# Side-chain recognition on Sphingomonadaceae uroporphyrinogen-III synthase

A protein surface that mixes rings, exposed backbone and charges poses an awkward chemical problem. Its nonpolar parts are best hidden from water, while its polar groups need new partners if they are covered. A 76-residue minibinder faces this problem here on uroporphyrinogen-III synthase from Sphingomonadaceae, an enzyme of tetrapyrrole biosynthesis.

Target sequence: MSPPLIVFRPEPGASATAKRARAEGWAVTLLPLFEIVPIAWQPPDADNFDAVLMTSANAVRCGGPRLADYHGLPLYAVGGQSAEAARKYGFGTVIAGETNVAELADRIRAEGAVRLFHPCGEHRRTFDESGLGIVHVPVYAARRTAPPDLAQAIGDEAILLVHSPRAARYLDTLCTAQSIARGTVSLVAISEAALAEAGTGWRAALAAERSTDAAMLAAASSLGGRSAIG

Starting binder: MNIEYAKKLYPGDQLLLDYMEALVLTFKRGEVDKMKEMIKNQFTKKQAKEFLDYLKENKIEGKEEIAKIVKELLKE

Predicted starting complex, target first:
Amino acid sequence: MSPPLIVFRPEPGASATAKRARAEGWAVTLLPLFEIVPIAWQPPDADNFDAVLMTSANAVRCGGPRLADYHGLPLYAVGGQSAEAARKYGFGTVIAGETNVAELADRIRAEGAVRLFHPCGEHRRTFDESGLGIVHVPVYAARRTAPPDLAQAIGDEAILLVHSPRAARYLDTLCTAQSIARGTVSLVAISEAALAEAGTGWRAALAAERSTDAAMLAAASSLGGRSAIG
Amino acid sequence: MNIEYAKKLYPGDQLLLDYMEALVLTFKRGEVDKMKEMIKNQFTKKQAKEFLDYLKENKIEGKEEIAKIVKELLKE
């Protein structure tokens, strides 16, 4: 019998991770530690920009009707999910990157779009902005939740999946504050940066080899003794 | 429902529709000042009136209080 997985990322990612994990035979509990919420923002003049930079589909889900001011600009999306969302929300010219913002930034520089409007999260990852004039405007926030029955959901055999350093840090805080026993519970972090924030005392803790759900589930299988083939 | 059908049901676009839902959720969280700021920053007078229509046409807990706030903002 495999230990259950606990997924702490917010929707829609939580359901996507759960779908993949359940297809591989895992029992999955969803306990989002954050809720994605819109925040108030002042729209800068669209004429100040050559393009929009979008690093998360949450920007268009949460940004509101004033994002239509920028529909006439080309939009650079970090990945396919962000690009699909941008098109759904009315952006007509969408240039999709493949994997990360650094590669996309290199492309933007090469294409000469130097003044960028970046509707973003309140807490965003940084990258090399040299040669770009980026105006970062927070339009959504990841708000901490108070999940009920955390200790009961974790139990004494679960494998915890954490998808960001912020989630790992908040989980560590919650486990400490609630005196949750960690010695029988394992943790898989999406990255070394997230693992570094998860605290100590876990039965086993490791980072996925790549920042993908497939790599996280492979790591979980190695901890639970499960075959990767479900 | 695709974007085309959503636009037919609520004149405007998906940005407006999702934001109206977000405003209701912001109110339910008790964050009334934030909801007012979101409306002031994002809505034209027409969109604020569309939000009033949205509130009338849906079962929303607290819609009378929200409508009062929106009407006060429209006077400004």

Every structure and outcome described here is a computer prediction, and none comes from an experiment.

On the target, the site runs from a strand bearing E35, V37 and P38 into a loop containing A40, W41 and Q42. It also takes in a largely helical stretch from C62 to A68, and the helical residues K88 and Y89, with R143 off to one side. The binder approaches mainly with its second and third helices. Each variant is built on the template, meaning the best design so far, and compared with it.

## L15Q/Y19H

Both swaps fall in the binder's second helix. L15 rests against the target's G64, P65, L67, A68 and Y89, while Y19 covers the target from C62 to P65.

The variant ranks far worse, and no reliable bound arrangement emerges. Glutamine brings an amide to a largely nonpolar patch, and histidine offers a smaller, more polar ring than tyrosine. Either could be responsible, since the two change together.

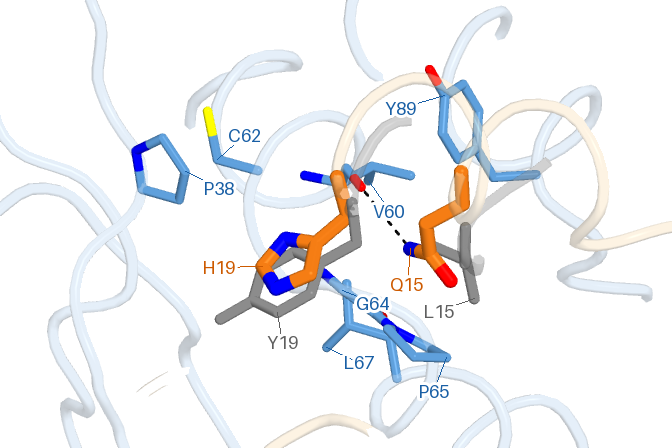
L15Q/Y19H near target P38, C62, G64, P65, L67 and Y89, with old side chains in gray, new ones in orange and target residues in blue. The close-ups each come from a single predicted structure, whose polar contacts are dashed; the discussion ignores those that don't recur across predictions.

## E31Q

E31, in the loop after the binder's second helix, forms a salt bridge with the target's R143. Glutamine has nearly the same shape but no charge.

The result is a plain predicted loss. Q31 finds no lasting partner, and other contacts fade too: binder L15 with target P65, binder R29 with target V37, and the hydrogen bond from binder N41 to the backbone of target W41. The salt bridge may help to seat this template, perhaps by offsetting the binder's R29 and K34, both positive and close to R143.

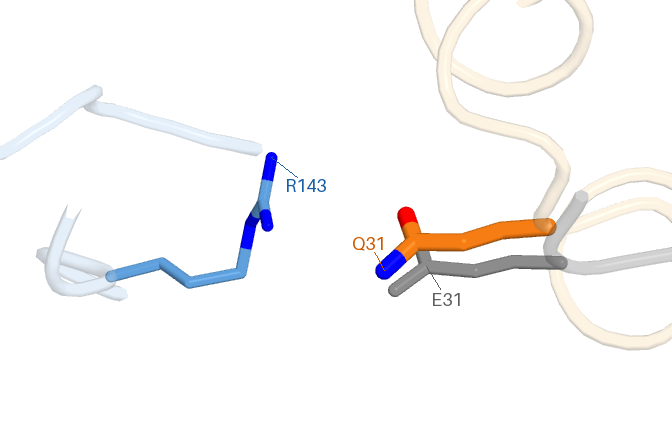
E31Q beside the target's R143.

## L15D

This swap changes only the binder's L15, replacing the leucine that lies between the target's G64–A68 stretch and Y89 with a short acid.

It underperforms badly in silico, leaving the binder's placement uncertain. A carboxylate is costly to strip of water, and this patch probably offers little in return. Here a change at position 15 is enough by itself to upset the predicted complex.

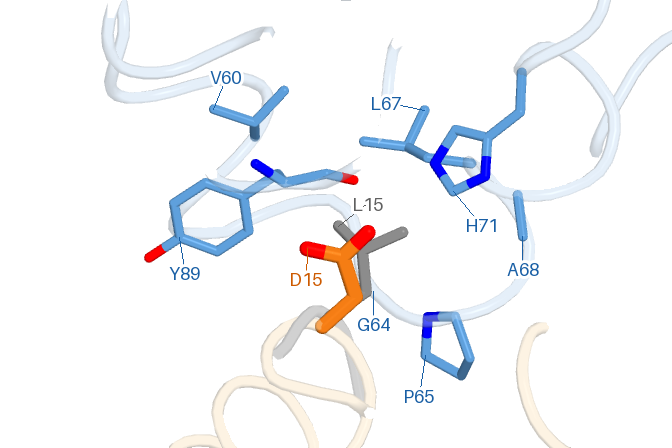
L15D, overlaid on the template's pose, among target V60, G64, P65, L67, A68, H71 and Y89.

## L15E/Q42E

A longer acid now replaces L15 at the same patch. The binder's Q42, in its third helix, also becomes glutamate; the original glutamine touches target W41, G64, P65 and R66 and hydrogen-bonds to the R66 backbone.

The pair is predicted to be severely damaging, and no dependable complex is found. A buried charge at position 15 is again a likely cause. Glutamate at 42 also lacks the amide's ability to donate a hydrogen bond, but its share of the loss is unknown.

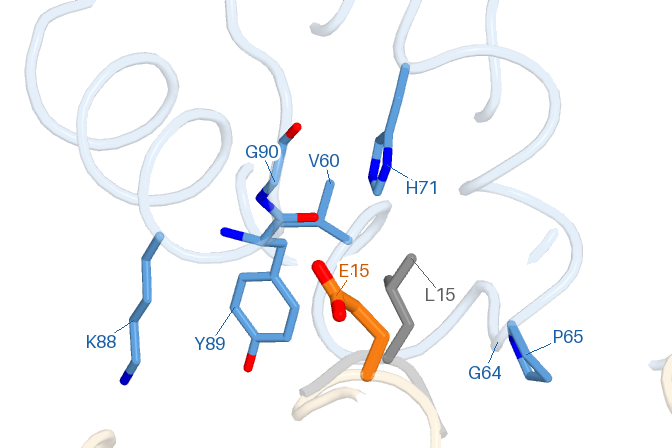
L15E, overlaid on the template's pose, near target V60, G64, P65, H71, K88 and Y89.

## F43Y

F43 sits in the loop after the binder's third helix and leans on the target's P65. Tyrosine adds just a hydroxyl to its ring.

This variant is a much poorer predicted binder, with no well-defined position on the target. The lone contact with P65 does not explain so large an effect. The hydroxyl may crowd its neighbors or be buried without a partner, either at the interface or within the binder.

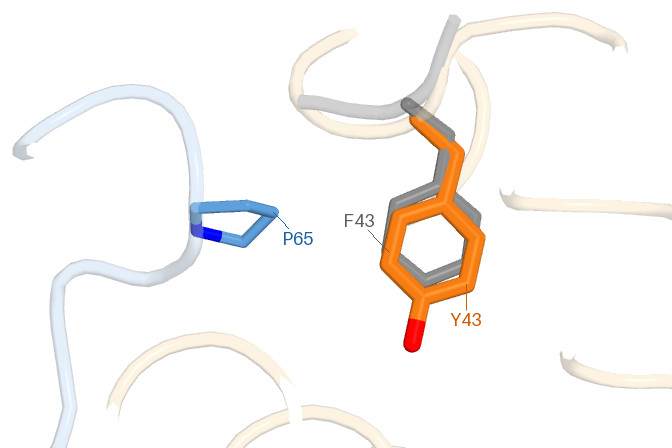
F43Y next to the target's P65.

## R29E

The binder's R29, in the second helix, makes a salt bridge with target E35 and lies along V37, though it is also near the like-charged R143. The swap reverses its charge.

A large predicted loss follows, and the binder no longer docks convincingly. Glutamate would face E35 with a repelling charge and offer less side chain to cover V37. Any relief near R143 appears too small to compensate.

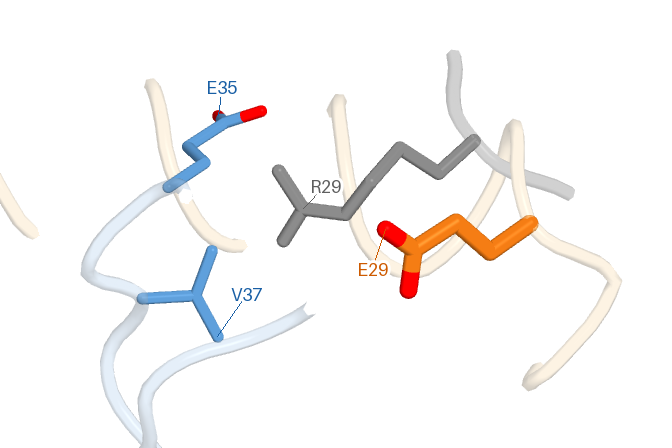
R29E with the target's E35 and V37.

## M38Y

From the binder's third helix, M38 reaches the target's P38 and A40. Tyrosine trades its flexible chain for a broad, rigid ring.

The swap ranks far below the template and yields no trustworthy binding geometry. Methionine can bend to follow a surface, whereas the ring probably cannot fit so close to the target's strand and loop, or cannot satisfy its hydroxyl there.

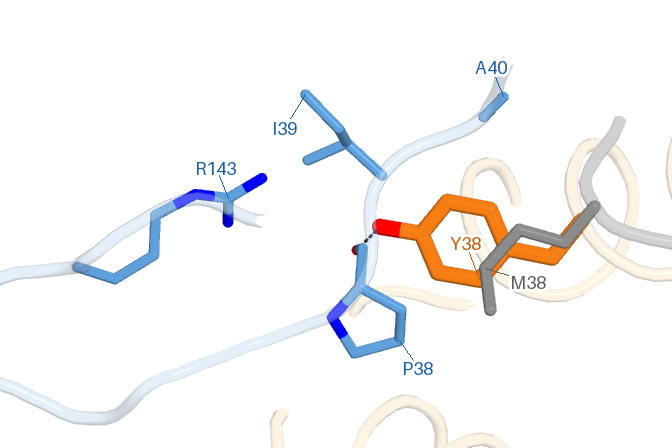
M38Y beside target P38, I39, A40 and R143.

## A22Y/Q42K

The binder's A22, in the second helix, meets target P38 with only a methyl group. It becomes tyrosine, while lysine replaces Q42, the amide that lies by target W41 and P65 and bonds to the R66 backbone.

In silico the combination falls far short, and its bound orientation is unresolved. Tyrosine may be too large for the space beside P38, and lysine would bring a positive charge near R66. Neither explanation is tested separately.

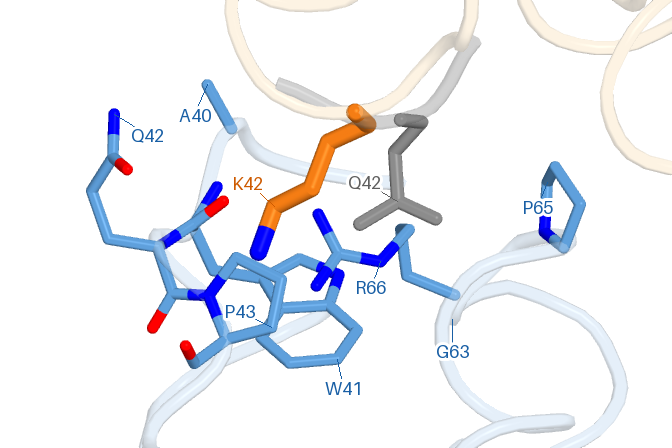
Q42K, overlaid on the template's pose, near target A40, W41, Q42, P43, G63, P65 and R66.

## Y19P

Proline takes the place of the binder's Y19, whose ring spreads across target C62, G63, G64 and P65.

The predicted damage is severe, with no credible docking. Glycines leave the target's backbone open to a flat ring, and proline cannot supply that cover. It also lacks the backbone NH that a helix needs, so the loss may reflect a distorted binder as well as missing contact.

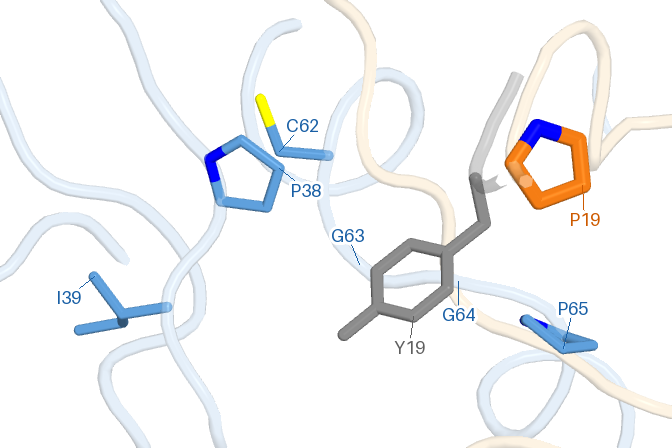
Y19P, overlaid on the template's pose, by target P38, I39 and C62 through P65.

## N41Y

N41, in the binder's third helix, touches the target's W41 and hydrogen-bonds to both that residue's backbone and the target's Q42. Tyrosine is much larger but can still form hydrogen bonds.

The variant outperforms the template in silico and takes its place. Y41 lies along target A40, W41 and Q42 and keeps a hydrogen bond to Q42. The bond to the W41 backbone disappears, as does the contact between binder E37 and target A40. Broader coverage of the loop seems to outweigh these losses.

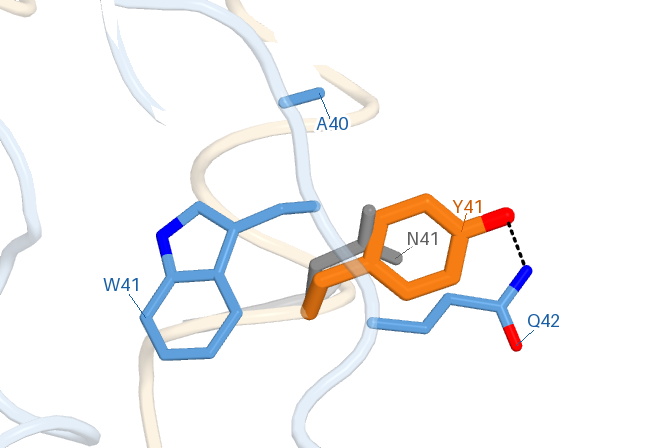
N41Y against the target's A40, W41 and Q42.

## Q14I/F43E

In the template that now carries Y41, the binder's Q14 touches target K88 and Y89 from the second helix, and F43 still rests on target P65. One swap removes a polar group and the other introduces a charge.

Together they rank far worse, and the complex cannot be modelled with assurance. Glutamate gives up the nonpolar ring at position 43, which fits the earlier sensitivity to tyrosine there. The effect of isoleucine at 14 remains unknown.

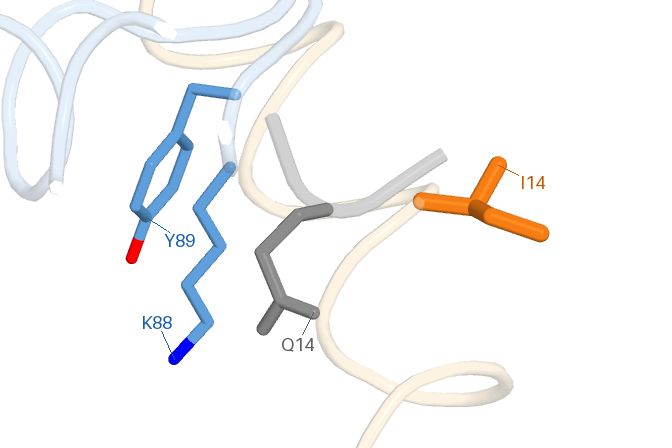
Q14I, overlaid on the template's pose, beside target K88 and Y89.

## L15V/E37L

The binder's L15, here touching target G64, L67, A68 and Y89, shrinks to valine. Leucine replaces E37, a third-helix residue that only grazes target A40.

The pair is predicted to be tolerated, ranking about level with the template, which is retained. V15 keeps G64 and Y89 but no longer reaches L67 or A68, and L37 stays at the fringe. Binder D18 also loses its packing against target Y89, and binder Y19 its contact with C62. Set beside the polar replacements, this suggests that nonpolar character matters more at position 15 than exact size.

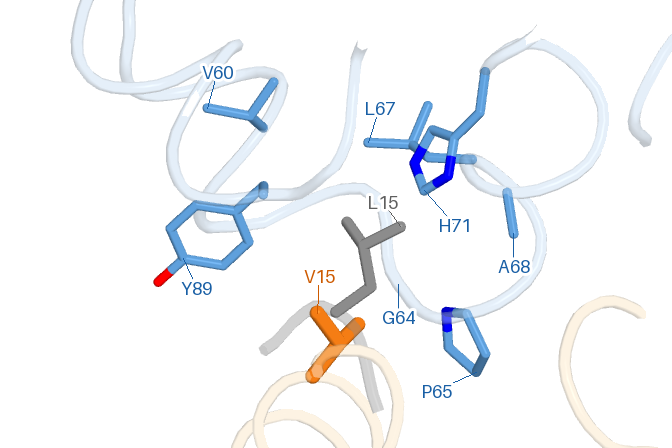
L15V among target V60, G64, P65, L67, A68, H71 and Y89.

## K34E/A48M

In the current template, K34 in the binder's third helix hydrogen-bonds to the backbone of target P38. A48, in the fourth helix, has no persistent contact with the target.

The two swaps bring a predicted gain, and this variant becomes the template. E34 hydrogen-bonds to the backbone of target A40, while M48 stays clear of the target. A carboxylate suits a backbone NH, and the swap removes a positive charge that lay near R143 in the starting design. Methionine might instead help the binder's own packing, so the credit cannot be assigned to either.

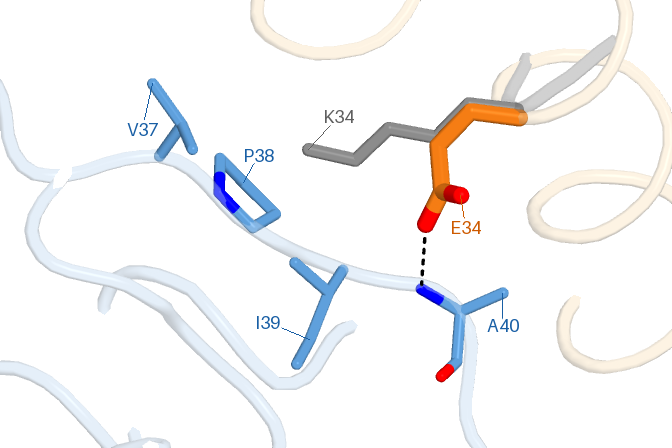
K34E alongside target V37, P38, I39 and A40.

## Y41L

The binder's Y41 covers target A40, W41 and Q42, hydrogen-bonds to Q42, and uses its backbone to bond with R66. Leucine keeps nonpolar bulk without a ring or hydroxyl.

The ranking is essentially unchanged, so the template keeps tyrosine. L41 retains A40, W41 and the backbone bond to R66 but lets go of Q42, while binder E37 regains contact with A40. Covering A40 and W41 thus appears to count for more than bonding to Q42.

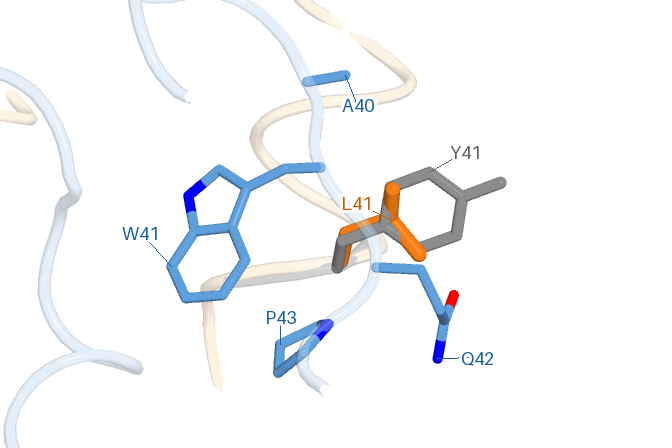
Y41L near the target's A40, W41, Q42 and P43.

## L9M/Q47H

L9, in the binder's first helix, makes no regular contact with the target. Q47, in the fourth, touches target P65.

This variant is neither a better nor a poorer predicted binder, and it is not carried forward. M9 remains away from the interface, and H47 meets P65 as glutamine did. Both swaps seem to preserve what little these positions are asked to do.

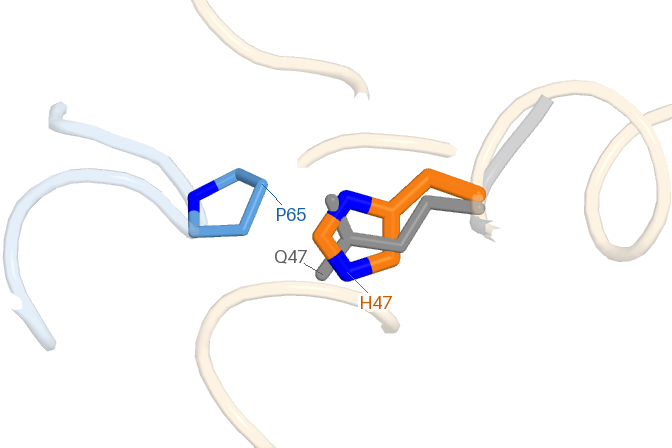
Q47H next to the target's P65.

## What the site asks of a binder

The best design carries K34E/N41Y/A48M and ranks far better than the start, with a confidently predicted interface.

Its sequence: MNIEYAKKLYPGDQLLLDYMEALVLTFKRGEVDEMKEMIKYQFTKKQMKEFLDYLKENKIEGKEEIAKIVKELLKE

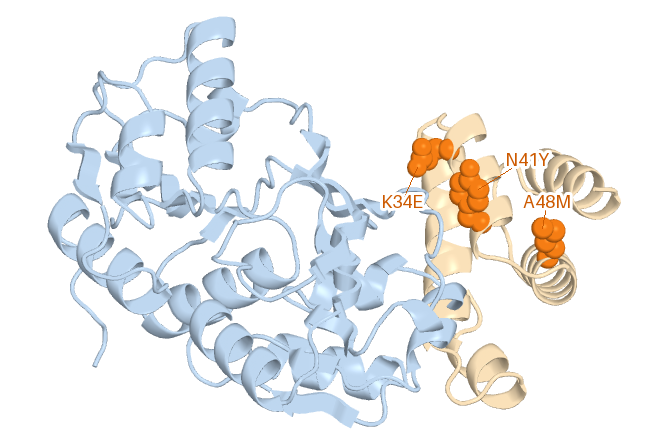
The final complex, with the target in pale blue, the binder in pale orange and the side chains that differ from the start as orange spheres.

The predictions favor close, largely nonpolar cover of the target around G64, P65 and Y89. On the binder, that means leucine or possibly valine at 15, tyrosine kept at 19 and phenylalanine at 43. Along the target's P38–W41 stretch, they favor flexible methionine at binder position 38 and a bulky residue, tyrosine or leucine, at 41. Binder Q14, D18, A22 and Q42 complete the modelled interface, though none is tested alone.

At the edge, the favored binder residues are R29 opposite target E35, and E31, which pairs with target R143 in the starting model. E34 by the target's A40 backbone is supported only together with M48. The predictions argue against charge at binder position 15, proline at 19, charge reversal at 29, neutralizing 31, and tyrosine at 38 or 43.